Biochemist: The target is an endonuclease domain-containing protein from Cardiobacterium.

Target sequence: MRTRRNEKLQDYAQTLRHNMTDTERCLWQKIRGGQRGNIKFRRQYVIGNYIADFAAPEIHLIIELDGGQHAERQFYDQQRSLFLQSQGYRVLRFWNHDVLQRTDAVLAEILKYCAI

Starting minibinder: QSDEEEDREMIRLQVELKQLDDAEAREGLTDEEADRYEERRQEAIQRFARHEDALARELEEVGAEAAGKPPEERRRILRKGMRDLGLPVLIEQ

Structure prediction before any mutation:
Amino acid sequence: MRTRRNEKLQDYAQTLRHNMTDTERCLWQKIRGGQRGNIKFRRQYVIGNYIADFAAPEIHLIIELDGGQHAERQFYDQQRSLFLQSQGYRVLRFWNHDVLQRTDAVLAEILKYCAI
Amino acid sequence: QSDEEEDREMIRLQVELKQLDDAEAREGLTDEEADRYEERRQEAIQRFARHEDALARELEEVGAEAAGKPPEERRRILRKGMRDLGLPVLIEQ
Repeated sequence: MRTRRNEKLQDYAQTLRHNMTDTERCLWQKIRGGQRGNIKFRRQYVIGNYIADFAAPEIHLIIELDGGQHAERQFYDQQRSLFLQSQGYRVLRFWNHDVLQRTDAVLAEILKYCAI
Repeated sequence: QSDEEEDREMIRLQVELKQLDDAEAREGLTDEEADRYEERRQEAIQRFARHEDALARELEEVGAEAAGKPPEERRRILRKGMRDLGLPVLIEQ
């Protein structure tokens, strides 16, 4: 049975996940609808047993947003990365604060892969 | 048995998600149809997310068991752990 401390930590984790959703919302508004080179992006895209934050499957591109809470899942992240690479995906990672505060630079990096 | 039921459920969710993504990509959807597909998609994603979280915890346990072991023992632990979880064995030989 979980303690009251564990319940508080789970609430905190959900708050952090919500903040990442806000960052996801920000980026999604900039890349949706084929606005970047007519490339179709999907959010929360399932590949194998994993969910990517964003994907453009036709160009094998995945975008991951990072909020800084990552030390607890190092082996999982490694296995996930190996799988995505085995499927031919390129993974771009951006810090949440860069998405929010340096949005144009993030979009410019993404756009490098959207050109034909 | 319980693992087999989970595996079948994840396969069903993956198929459903692909079908929903394909349907949502079609031109000519009404706003109501698009909202319905998105609602169903979010339900499936939330269920798949719970599975992914459980998988992550189990993978961390496999990694922790293998940590600090000699290379041959580490590989054996990882291969067994990945196989028990129904994942492809993508560890270096």

All structures and outcomes here are computed predictions, untested by experiment.

Does Q42E make this a better or a worse binder? Binder Q42 only grazes target R43 and Q44.

Structural biologist: Neither; predicted binding stays comparable. E42 makes no lasting contact, although binder Q14 now rests against target V46. The added charge apparently finds no partner, and the starting design remains the running best.

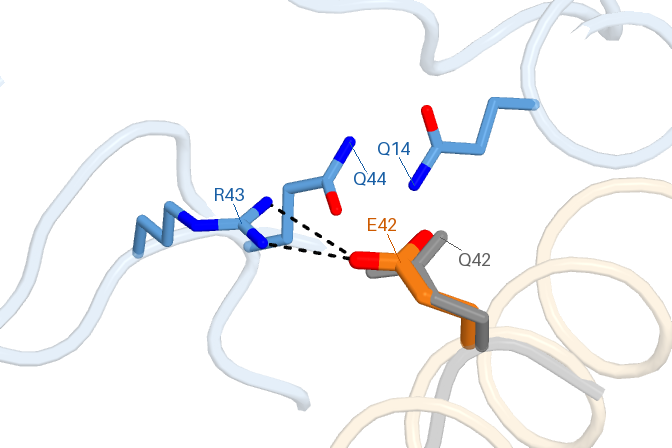
Q42E beside target Q14, R43 and Q44, with the old side chain gray, the new one orange and target residues blue. Here and below, any dashes link polar atoms that lie close in one sampled model; the text follows the consensus of the predictions, so the two can differ.

Biochemist: What verdict would you give R57P? Binder R57, in helix 2, has no stable target contact.

Structural biologist: Unfavourable; predicted binding falls sharply, and no reliable bound arrangement emerges. Proline lacks a backbone hydrogen-bond donor and probably disrupts the helix that carries much of the interface.

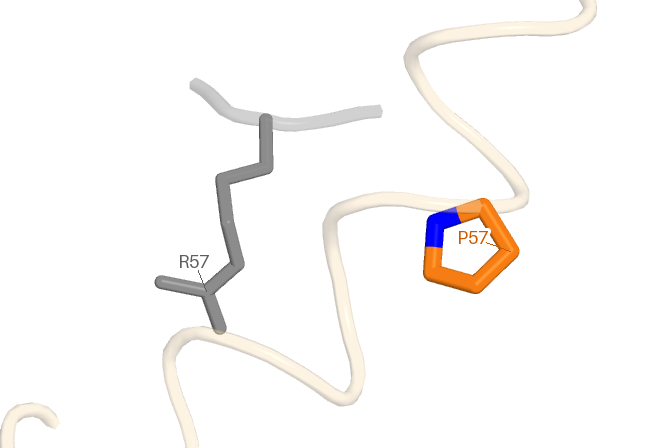
R57P overlaid on the earlier pose, with no target residue close enough to draw.

Biochemist: Verdict on E52Y? Binder E52, in helix 2, lies against target Y50, I51 and Y76, hydrogen-bonds to Y76 and the I51 backbone, and forms a salt bridge with R80.

Structural biologist: Strongly detrimental in the predictions, with no dependable placement on the target. A bulky, neutral ring likely cannot reproduce glutamate's polar network.

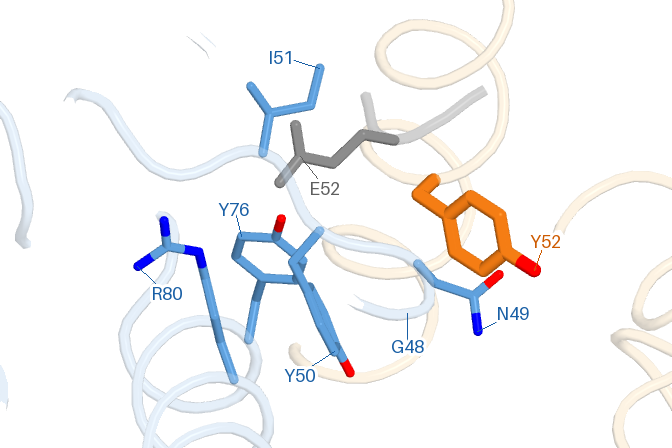
E52Y overlaid on the earlier pose, near target G48, N49, Y50, I51, Y76 and R80.

Biochemist: Explain what E6A+E52N+E61A does to binding. Of these binder residues, only E52 engages the target, through that same network.

Structural biologist: It is predicted to impair binding. Neither alanine makes contact. N52 hydrogen-bonds to target Y76 and the N49 backbone but loses Y50, I51 and R80. The shorter, uncharged side chain is the likely cause, though this step doesn't isolate it.

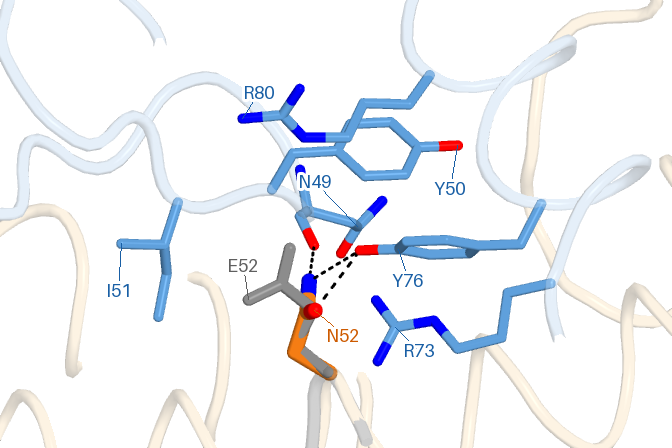
E52N with target N49, Y50, I51, R73, Y76 and R80.

Biochemist: Is the binder better or worse with Q42S+H51F+A54E, all in helix 2? Q42 brushes target R43 and Q44, H51 brushes target N49, and A54 has no regular partner.

Structural biologist: Neither; computed binding is similar. None of the new residues holds a contact, and binder D21 leaves target R42. These positions seem peripheral in this pose, and the running best is unchanged.

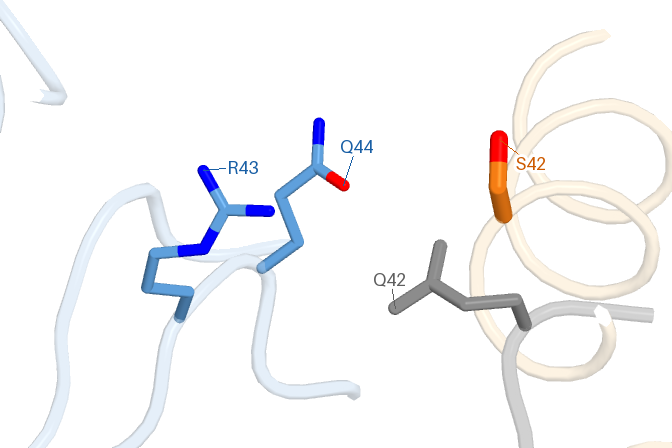
Q42S with target R43 and Q44.

Biochemist: What is your verdict on L59D? Binder L59, in helix 2, nestles against target F75 and Y76.

Structural biologist: Unfavourable; expected binding drops steeply, and the complex cannot be modelled with confidence. Burying a charge against two aromatic rings probably costs too much, whereas leucine sheds water readily.

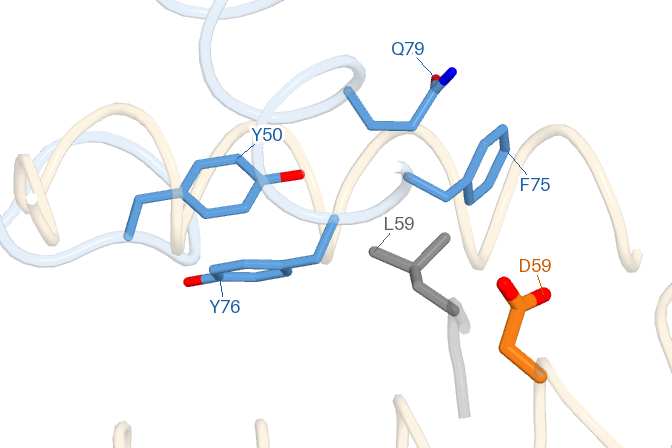
L59D overlaid on the earlier pose, near target Y50, F75, Y76 and Q79.

Biochemist: Verdict on L17I+A25E+I45V? In binder helix 1, L17 touches target V46 and A25 is free; in helix 2, I45 leans on target Q44.

Structural biologist: Beneficial for predicted binding, so all three enter the running best. E25 lies against target W28 and forms salt bridges with R32 and K40. I17 only skims target Q44 and V46, while V45 stays on Q44. The binder shifts, and its Q14 now bonds to the backbone of target V46 instead of G48. The new charge pairs may explain the gain, but no mutation can be credited alone.

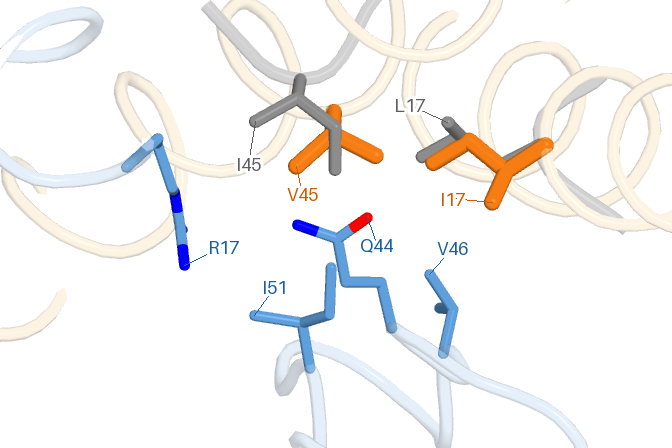
I45V and L17I with target R17, Q44, V46 and I51.

Biochemist: Explain what Q42E does on this new background, where binder Q42 has no lasting contact.

Structural biologist: It impairs modelled binding. E42 finds no partner either, but the pose moves: binder Q14 loses its bond to target V46, while binder R41 gains bonds to the target's R43 and Q44 backbone. The contacts don't clearly explain why a previously neutral mutation now hurts.

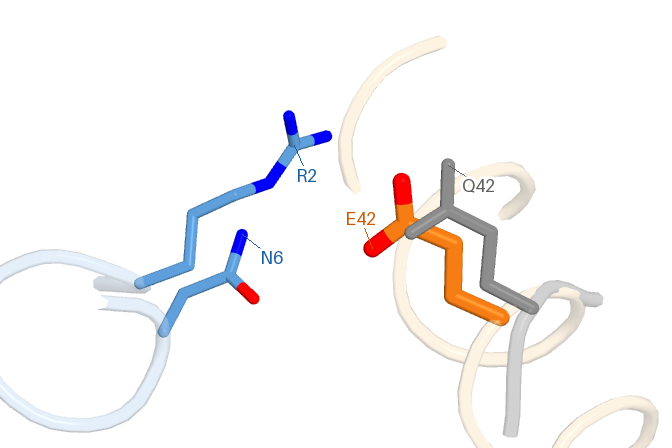
Q42E with target R2 and N6.

Biochemist: Does D21Q+D22E+V45K give a better or a worse binder? In helix 1, D21 and D22 form salt bridges with target R43 and R42 respectively; binder V45 touches target Q44.

Structural biologist: A much worse binder, by prediction. In a shifted pose, Q21 touches target R43 without a charge pair, and E22 disengages. K45 keeps target Q44 and pairs with target E24. Losing the bridges to the arginines plausibly outweighs that addition.

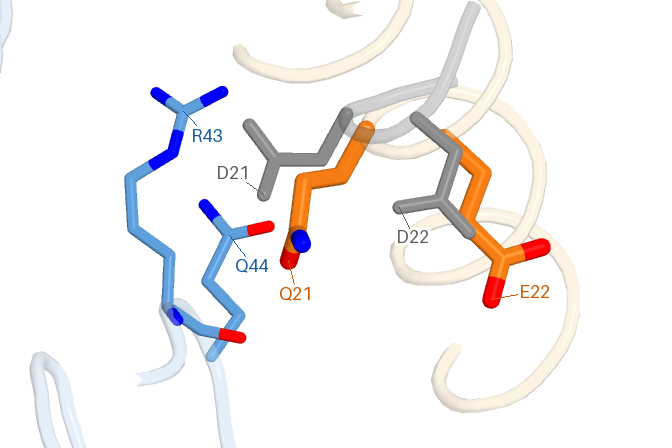
D21Q and D22E with target R43 and Q44.

Biochemist: How would you judge D22N+L78P+L90P? Binder D22 pairs with target R42, L78 in helix 3 covers target F75, and loop residue L90 meets target L82 and F83.

Structural biologist: Unfavourable; predicted binding goes far down. The binder moves and all three positions lose their partners. A missing charge, lost hydrophobic contact and proline strain in helix 3 could each contribute.

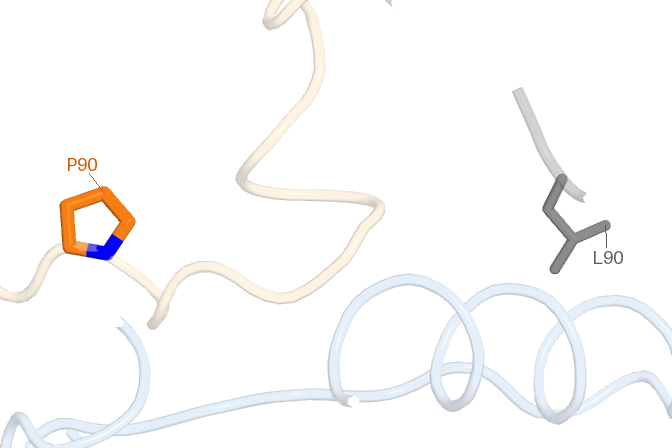
L90P, with no target residue near enough to show.

Biochemist: Verdict on Q14M+Q46I+E52I? Binder Q14 touches target V46 and bonds to its backbone, and binder Q46 is free. E52 lies on target Y50 and Y76, bonding to Y76 and the I51 backbone.

Structural biologist: Severely detrimental to computed binding, leaving no trustworthy pose. Methionine and isoleucine presumably cannot replace those hydrogen bonds, though the individual effects are unresolved.

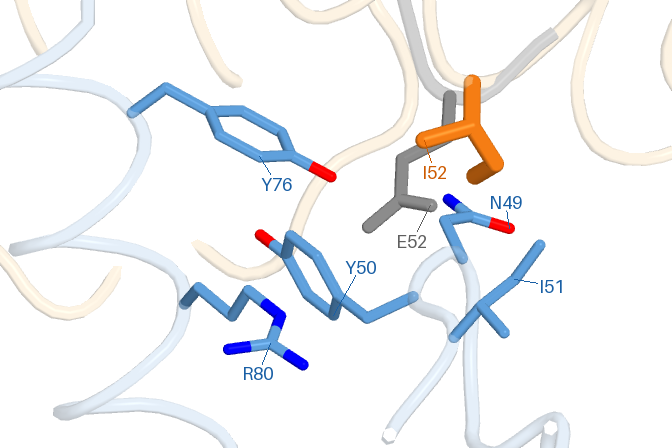
E52I with target N49, Y50, I51, Y76 and R80.

Biochemist: Explain what E52N does alone, starting from those same contacts with target Y50, I51 and Y76.

Structural biologist: It weakens predicted binding. The pose shifts, and N52 again bonds to target Y76 and the N49 backbone, giving up Y50 and I51. This suggests that asparagine also contributes to the earlier triple mutant's decline, perhaps because it lacks glutamate's reach and charge.

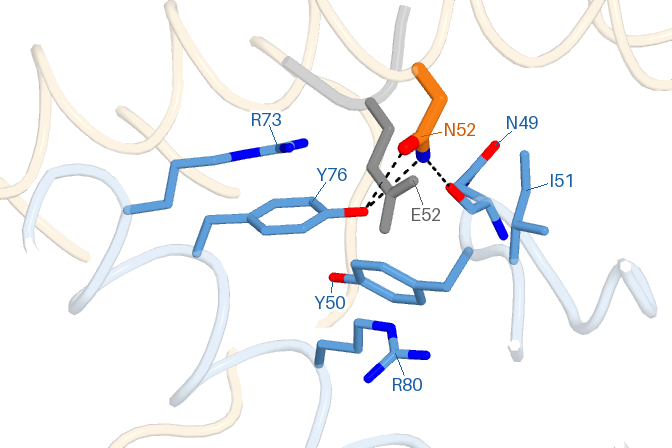
E52N among target N49, Y50, I51, R73, Y76 and R80.

Biochemist: Better or worse with Q14I+D53Q+A56Y? Binder Q14 bonds to target V46; in helix 2, D53 pairs with target R73, and A56 sits against target R73 and Y76.

Structural biologist: Far worse, according to the predictions. I14 touches target V46 without the hydrogen bond, Q53 merely grazes target Y12, and Y56 still meets target R73 and Y76. The binder shifts, separating its D21 from target R43. Lost polar contacts and crowding by tyrosine are both possible causes.

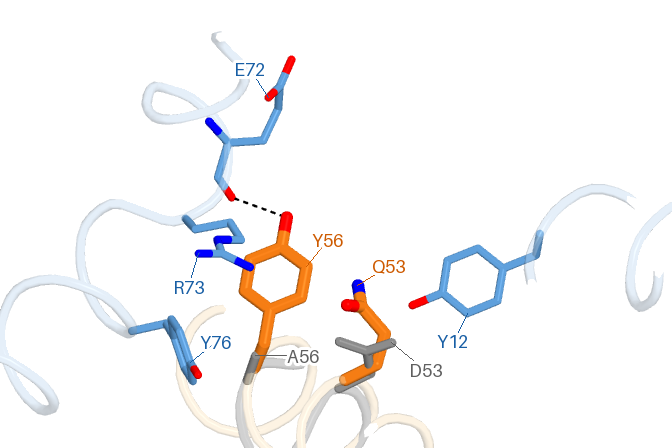
A56Y and D53Q with target Y12, E72, R73 and Y76.

Biochemist: What verdict would you give K18V? Binder K18, in helix 1, lies against target R42, their positive charges close together.

Structural biologist: Favourable; predicted binding goes up, and K18V joins the running best. V18 settles on target Y45, while target N49 gains a hydrogen bond from binder H51 and loses contact with binder M10. Valine likely helps by removing repulsion and offering the aromatic ring a nonpolar surface.

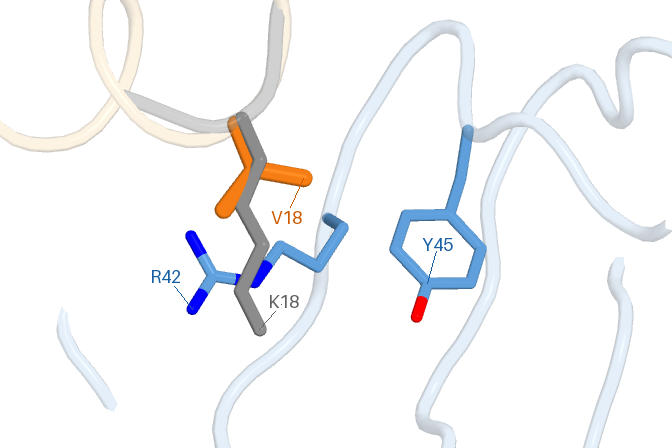
K18V with target R42 and Y45.

Biochemist: Verdict on E25Q+V45M+E52Q? Binder E25 pairs with target R32, V45 touches target Q44, and E52 engages target Y50, I51, Y76 and, in this design, R80.

Structural biologist: Highly detrimental to expected binding. Q25 rests on target W28, and M45 reaches target Q44 and I51. Q52 touches target Y50 and I51 and bonds to Y76 and the N49 backbone. The salt bridges to target R32 and R80 vanish, suggesting that glutamate's shape without its charge is insufficient, though methionine may contribute too.

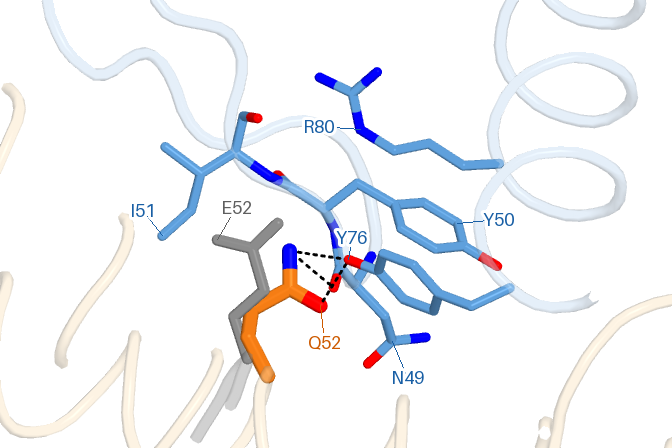
E52Q with target N49, Y50, I51, Y76 and R80.

Biochemist: Explain the effect of E24P+F48I+E92L. Binder E24 in helix 1 pairs with target R43, F48 in helix 2 spans target V46, N49, Y50 and I51, and loop residue E92 touches target L82.

Structural biologist: It greatly impairs predicted binding, and no convincing complex forms. Proline may distort helix 1 while removing a salt bridge, and isoleucine may cover less surface than the phenyl ring. The three effects cannot be separated.

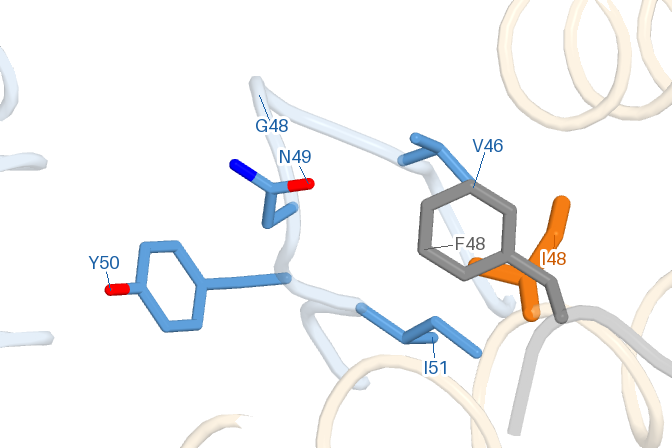
F48I overlaid on the earlier pose, near target V46, G48, N49, Y50 and I51.

Biochemist: Does E60L make a better or a worse binder? E60, in helix 2, lies against target R73 and F75 and hydrogen-bonds to the backbone of Q74, F75 and Y76.

Structural biologist: A worse one, as modelled. L60 only brushes target E72 and R73, and binder V62 leaves target F75. Glutamate probably caps the exposed backbone NH groups at the start of that target helix, which leucine cannot do.

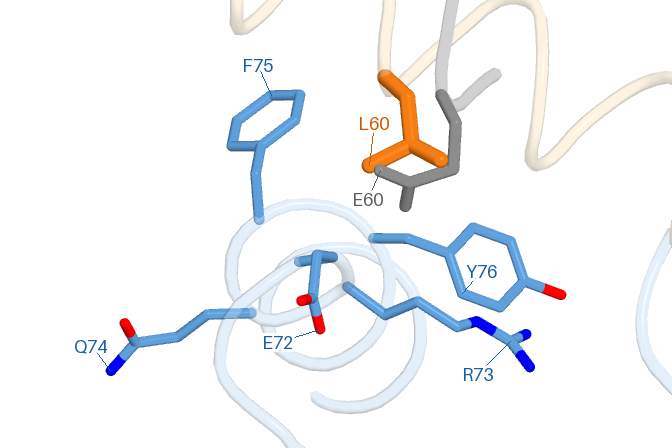
E60L with target E72, R73, Q74, F75 and Y76.

Biochemist: Which design is best overall?

Structural biologist: The one carrying L17I+K18V+A25E+I45V. It has a confidently modelled interface and is predicted to bind far better than the start.

Its sequence: QSDEEEDREMIRLQVEIVQLDDAEEREGLTDEEADRYEERRQEAVQRFARHEDALARELEEVGAEAAGKPPEERRRILRKGMRDLGLPVLIEQ

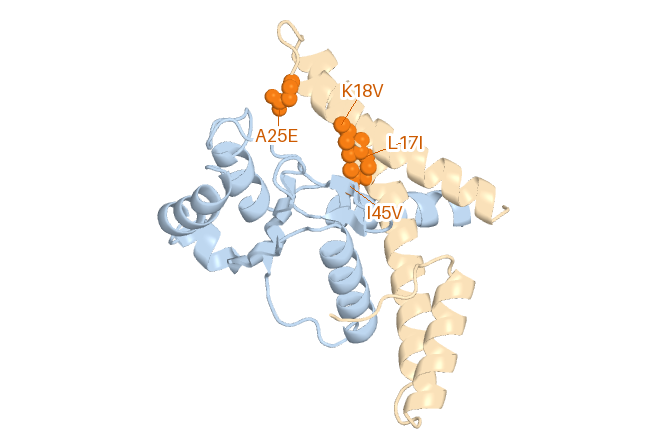
The whole final complex, with the target pale blue, the binder pale orange and side chains that differ from the start as orange spheres.

Biochemist: What does this target want from a binder?

Structural biologist: The predictions favor an intact helix 2 with two glutamates: E52 for target I51, Y76 and R80, and E60 for the target backbone from Q74 to Y76. They also favor a hydrophobic L59 against target F75 and Y76. Binder F48, A56, L78 and L90 extend the nonpolar surface, though the evidence for them comes from combined mutations.

On helix 1, they favor a small nonpolar residue over lysine at 18. Less directly, they support a hydrogen-bonding Q14 and acidic residues at 21, 22, 24 and 25, facing target R32, K40, R42 and R43. The changes to avoid, by prediction, are prolines within helices, aspartate at 59, replacing E52 or E60, and neutralizing the acids that meet the target's basic patch.